# Mutating a helical minibinder against GlcG

The target is the GlcG protein from Pseudomonadota.

Target sequence: MTALDFELAARLAAATLRQARTLGIRPLAAVVLDTAGHPLAVLRDEQASFLRPRIASGKARGCLGMGMGGRELARRAQAMPAFFDAINSLTDGEVIPVAGGILLRDTEGSLLGAIGVSGDTSDNDERCALLAIAEVGLRGDTGDPQS

Starting binder sequence: SLSPAEKEKKFLRIKRKVIEIMEASFLENVAKAKATGEPKKYLETMIDQFPMLDNITLFRLRYAAIPKKKIKEMKRLIEEGTKYYVKKYKEEVG

A model of the two together, with the target as the first chain:
């Protein structure tokens, strides 16, 4: 597994939403970005609110821009709120430091992009993405427990 | 899509915000160090926050197609700010 192309990104996004339905989790949106932060796939369960794709994008962009997964961003934001408030101002709200943003890596650890998920609790958003990532043979980097 | 003049204005706005963020990081970590009695922990936290600031700033400048020369200027600003705030932190909390 070597490249995150539009076909793999679409499979990731669709699998994430399918996991939510299988597990009885609320309707999700999933956004897959390349390493430059450009969307490769954007998918919204038709029952998910119109704001979910923007939130999902912010989670993924935050991971790419800050260089770590959303679980670790959440931990740091809770510990250092003034710094992350200032980062929010710098980025016009495009860093959403909560679980549900995951760096996508190949089996060798090389960065491929990021996925962001929104629709249920941050834990459930993350859970659905991790299951989808494993399904397609990639590694998900949430920043936990590697911090 | 931004003109050269618009890119310059955006660069200067981001530069001002970067300066403010470095100060906010310093003040917050000093306050935490004093409140907890853990100055080594919060020095390390502050030093770790500056690379995060560099990463997100670089990401935004590249997304806006800011010239590489200006990006290098920003990276130097953060490097110099890091040295300054590490020294100032040690003066404030030992």

Every structure and every effect on binding described here is predicted by computation, not measured.

## Round 1: I21L

I21, on the binder's first helix, packs against target F83, A86, I87 and L90. With leucine there, the design ranks worse than its parent, the best design so far. L21 reaches the same residues, but binder I14 loses contact with target L90. Moving the side chain's branch point may subtly change how the helix sits.

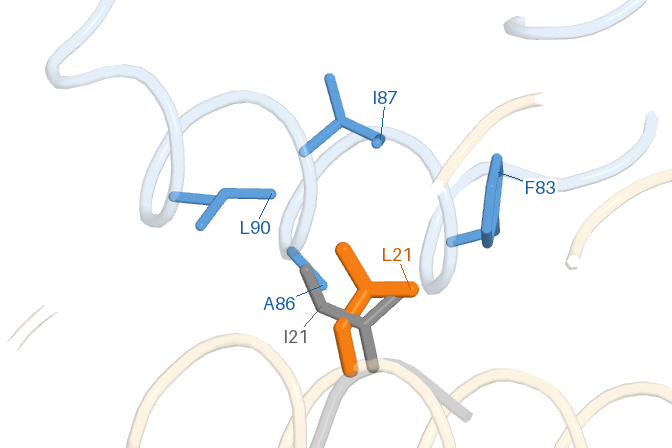
I21L beside target F83, A86, I87 and L90, with the old side chain gray, the new one orange and target residues blue. Only one of the repeated predictions is pictured each time, with dashes for its possible hydrogen bonds; the text goes by what most predictions agree on, which may be fewer bonds.

## Round 2: Q49N and I56V

Both mutations shorten side chains on the binder's second helix. Q49 touches target F83, while I56 rests on target G65, M66, T91 and V95 and shares a backbone hydrogen bond with G65. Predicted binding is weaker. N49 still meets F83 and V56 keeps the hydrogen bond, but valine no longer reaches T91 or V95. That lost packing is a plausible cause, though Q49N may contribute.

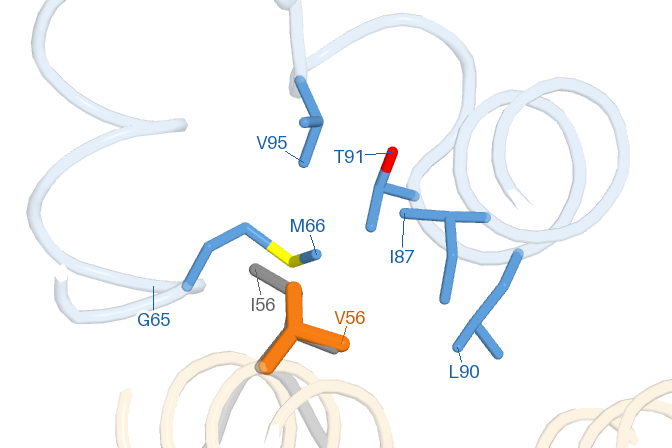
I56V with target G65, M66, T91 and V95.

## Round 3: M52E and I56R

Binder M52 lies against target M66, M68 and F83, one helical turn from I56 and its largely nonpolar site. Giving both positions a charge is predicted to be strongly deleterious. The binder has no reliable placement on the target, probably because charged groups shed water at a cost that this greasy surface cannot repay.

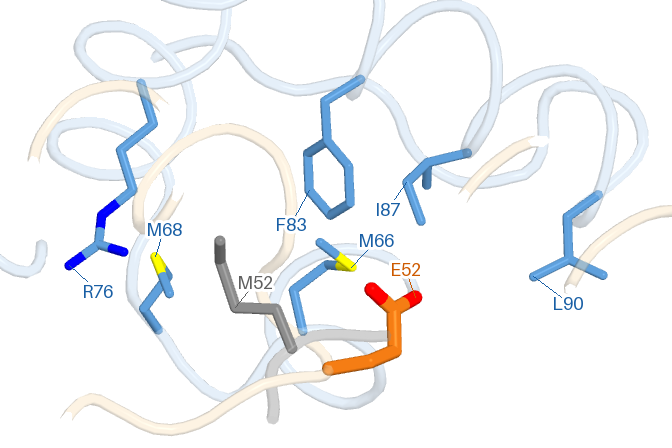
M52E, overlaid on the parent's pose, near target M66, M68 and F83.

## Round 4: K17L and D48E

Binder K17 hydrogen-bonds to target S89 and leans on S89 and L90, while binder D48 forms a salt bridge with target R76. The double mutant scores far below the parent, and its binding mode is uncertain. Leucine has no side-chain hydrogen-bond donor, and the longer glutamate may misalign the salt bridge. Either could be responsible.

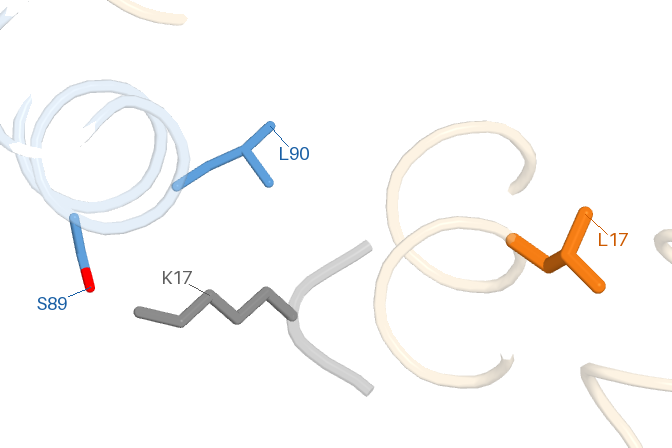
K17L, overlaid on the parent's pose, beside target S89 and L90.

## Round 5: F59V

The ring of F59, on the binder's second helix, covers target A36, G37, L64 and G65. Valine gives lower predicted affinity and makes no lasting contact with the target. Glycine and alanine leave exposed backbone on which a broad ring can lie, and valine seems too short to reach it.

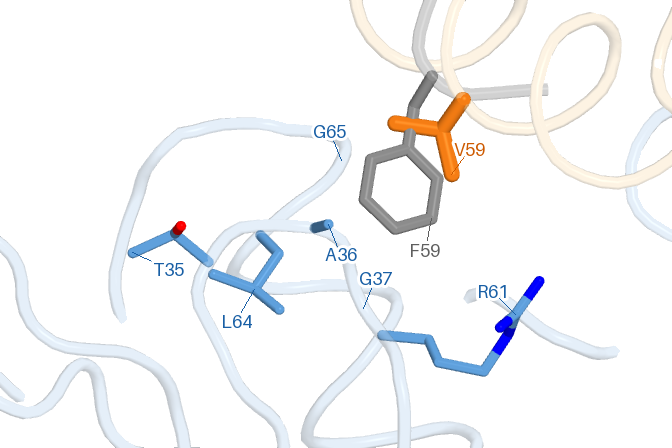
F59V with target A36, G37, L64 and G65.

## Round 6: M52F

Phenylalanine replaces the binder methionine that touches target M66, M68 and F83. The design ranks worse. F52 keeps those partners and adds target R76 and M80, while contacts elsewhere are both gained and lost. The wider reach does not explain the result, though a rigid ring may fit this site less comfortably than a flexible chain.

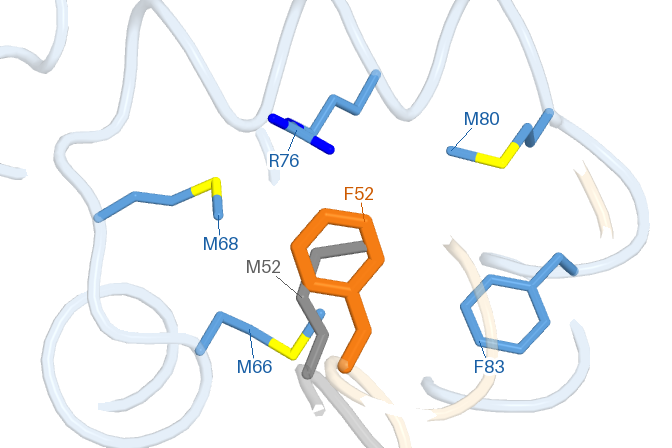
M52F among target M66, M68, R76, M80 and F83.

## Round 7: I56R

Arginine now appears alone in place of binder I56, which packs against target G65, M66, T91 and V95. Predicted binding is much weaker, and no dependable complex emerges. This mutation is therefore enough to account for round 3 without M52E. The site probably cannot accommodate so long and charged a side chain.

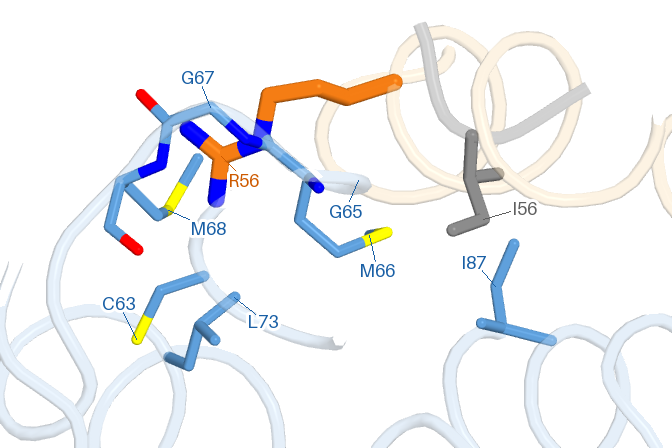
I56R, overlaid on the parent's pose, near target G65, M66, M68 and I87.

## Round 8: E23R

E23 sits on the binder's first helix and has no persistent contact with the target. Reversing its charge scores far above the parent, and E23R is carried forward.

R23 also stays clear of the target, yet the interface shifts. Binder Q49 and M52 gain target M80, and M52 gains F84. Binder I21 loses target I87, and binder E28 loses M80 and its hydrogen bond to the A82 backbone. The benefit appears indirect, perhaps arising from altered electrostatics or helix packing within the binder.

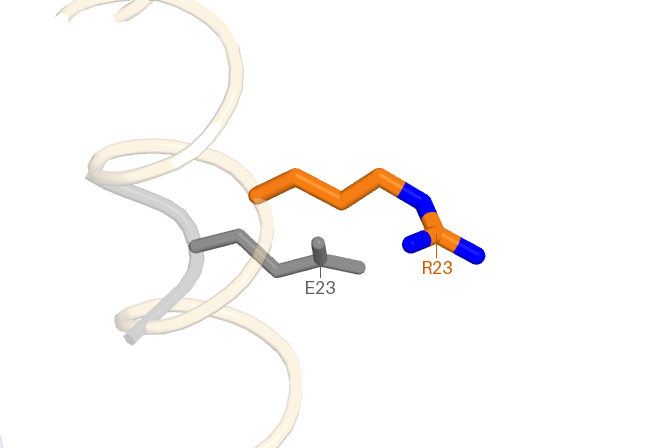
E23R, with no target residue close enough to draw.

## Round 9: E28I and I56W

In the new parent, binder E28 only grazes target A82, while I56 retains its site at target G65, M66, T91 and V95. With isoleucine and tryptophan in their places, predicted affinity is far lower and the binder's position is unresolved. The bulky indole may overfill the site, although the effect of E28I cannot be separated.

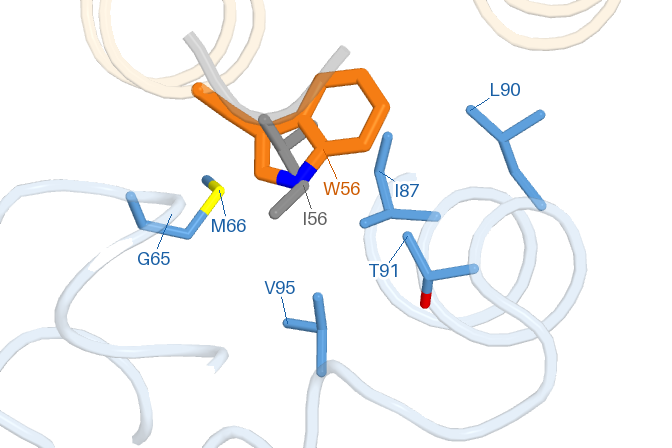
I56W with target G65, M66, T91 and V95.

## Round 10: N55Y and I56M

Binder N55 brushes target G65 and M66, which its neighbour I56 contacts more fully. This pair of mutations ranks far worse. Y55 remains marginal, M56 preserves all of isoleucine's partners, and binder F59 gains contact with target G37. These contacts leave the drop unexplained, and either mutation could be behind it.

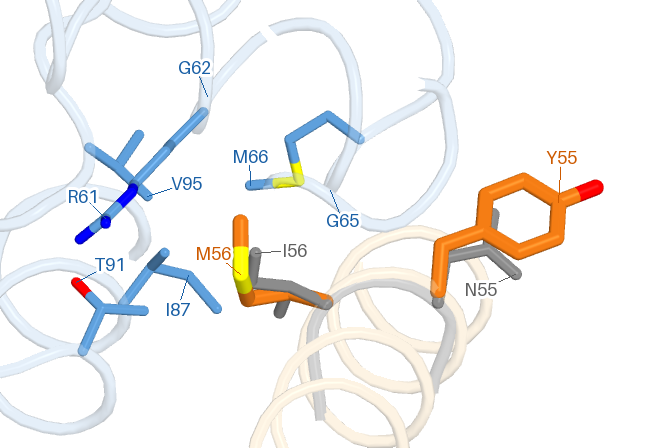
N55Y and I56M near target G65, M66, T91 and V95.

## Round 11: R13K and M52G

Binder R13 forms a salt bridge with target D92, and M52 now touches target M66, R76, M80, F83 and F84. The combination is predicted to be highly deleterious, and leaves the docking in doubt. Lysine conserves the charge, whereas glycine removes a central side chain and tends to destabilize helices. M52G is thus the likelier cause, though it is not tested alone.

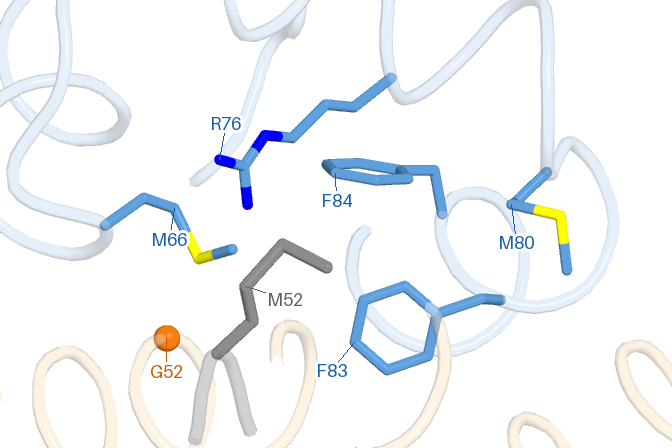
M52G with target M66, R76, M80, F83 and F84.

## Round 12: Y63R

Y63, on the binder's second helix, lies against target G37, H38 and R61 and hydrogen-bonds to R61. The arginine variant scores well below the parent. R63 finds a salt bridge with target E94 but loses the aromatic packing and brings positive charge close to R61. Binder Q49 and M52 also lose target M80. Repulsion may contribute, especially as binder R60 already adds positive charge nearby.

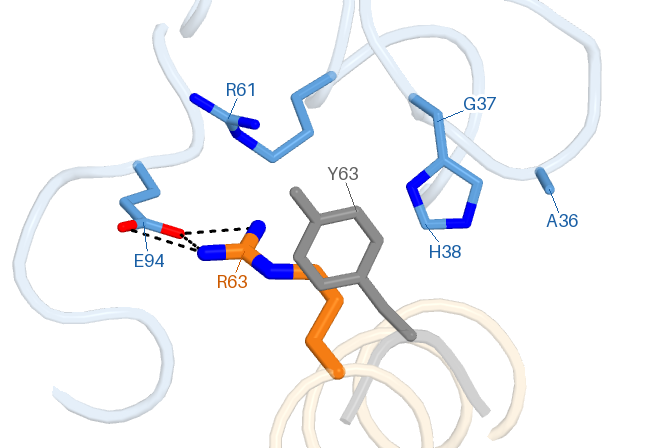
Y63R near target G37, H38, R61 and E94.

## Round 13: K40E and Y42H

Neither K40 nor Y42, early in the binder's second helix, makes sustained contact with the target. Mutating both gives stronger predicted binding, and the pair joins E23R in the parent. The new residues also stay off the interface, while binder R60 gains a salt bridge with target E94. Glutamate near a helix's N-terminus can stabilize it, but that explanation is tentative and neither mutation can be credited alone.

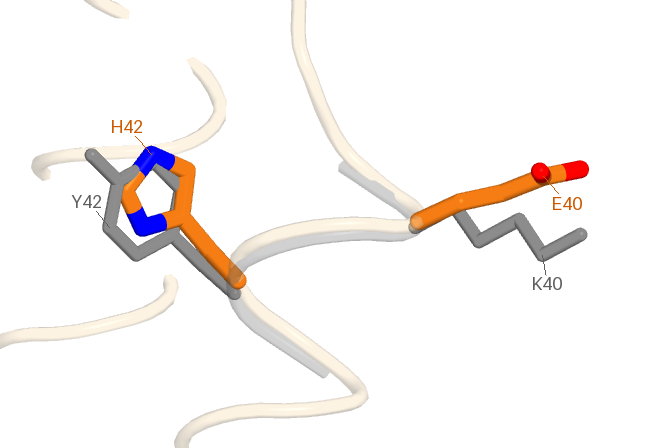
K40E and Y42H, with no target residue close enough to draw.

## Round 14: R60L and Y63R

Binder R60 forms salt bridges with target D92 and E94, packs against T91 and hydrogen-bonds to its backbone, and lies near the like charge of target R61. Binder Y63 touches target G37, H38 and R61. Together, the mutations are predicted to be about neutral, and the parent is retained.

L60 trades the polar interactions for packing on target L90 and T91, while R63 again approaches R61. Since Y63R alone ranks far worse in round 12, removing the neighbouring arginine may compensate for it, although the parents also differ.

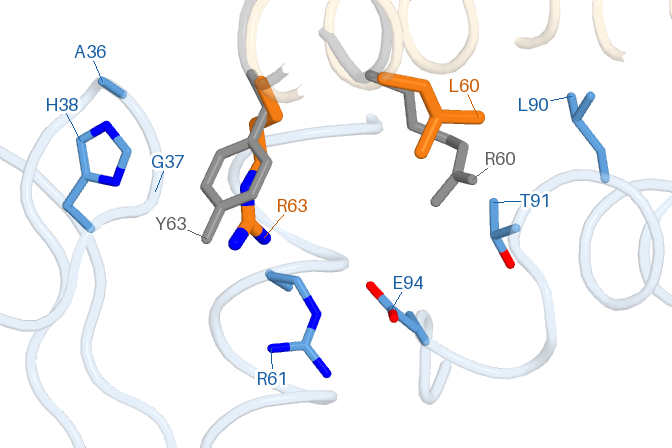
R60L and Y63R near target H38, R61, L90, T91 and E94.

## Round 15: P51I and R60Q

P51, within the binder's second helix, has no stable target contact, while R60 sits among target R61, T91, D92 and E94. The double mutant ranks better and becomes the parent.

I51 remains away from the target. Q60 gives up both salt bridges and the charge clash with R61, but still touches T91 and hydrogen-bonds to the backbone of target L90. Binder K17 loses a hydrogen bond to the target S89 backbone. Removing proline may regularize the helix, and glutamine may relieve repulsion, but their shares are unknown.

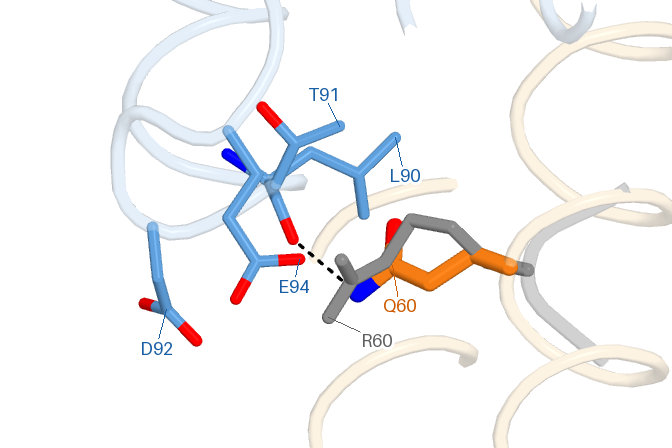
R60Q with target L90, T91, D92 and E94.

## Round 16: L53Y and F59T

Binder L53 makes only glancing contact with target F83, I87 and L90, and F59 covers target A36, G37, L64 and G65. Predicted affinity is much lower after these mutations, with no well-defined bound arrangement. Threonine probably falls short as valine does, and tyrosine may also crowd the space at position 53.

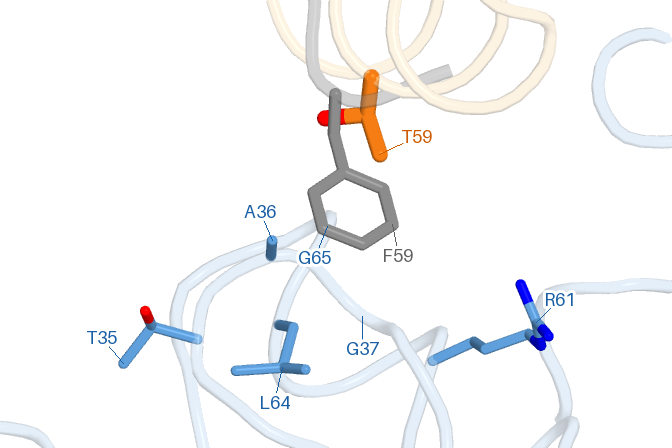
F59T with target A36, G37, L64 and G65.

## Round 17: K17E and F59I

Binder K17 hydrogen-bonds to target S89 and touches L90, while F59 occupies its usual patch around target G37 and G65. The variant scores far below the parent.

E17 still touches L90 and hydrogen-bonds to its backbone instead of S89, while I59 reaches only G65. Binder I14 and Q60 lose their interactions with L90, and binder Y63 loses target H38. The shrunken footprint at position 59 echoes round 5, though the charge reversal may add to the cost.

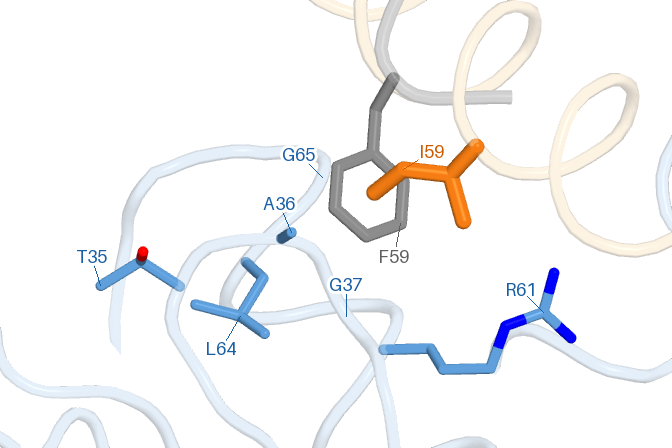
F59I with target A36, G37, L64 and G65.

## The resulting design

The best design comes from round 15 and carries E23R, K40E, Y42H, P51I and R60Q. It ranks far better than the start, and its interface is predicted with confidence.

Final binder sequence: SLSPAEKEKKFLRIKRKVIEIMRASFLENVAKAKATGEPEKHLETMIDQFIMLDNITLFQLRYAAIPKKKIKEMKRLIEEGTKYYVKKYKEEVG

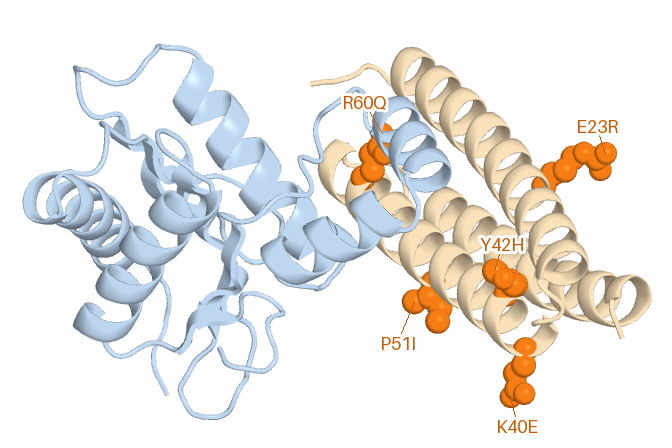
The final complex, with the target pale blue, the binder pale orange and side chains that differ from the start as orange spheres.

## What GlcG wants from a binder

The predictions favor a closely fitted nonpolar core. On the binder's second helix, that means flexible M52 against the target's methionines and phenylalanines, medium-sized I56 between target G65, M66, T91 and V95, and aromatic F59 over target A36, G37, L64 and G65. On the first helix, I21 is preferred to leucine against target F83, A86 and L90, with binder I14 also touching L90.

Around this core, the favored design pairs binder R13 with target D92, binder K17 with target S89, and binder D48 with target R76, though none is tested singly. Near target R61, it uses neutral hydrogen-bonding side chains, Q60 and Y63.

The predictions argue against arginine at binder position 56, a phenylalanine ring at 52, small side chains at 59, and arginines at both 60 and 63. They also reward attention to residues away from the target: four of the five retained mutations lie off the interface, including E23R, which alone brings a large predicted gain.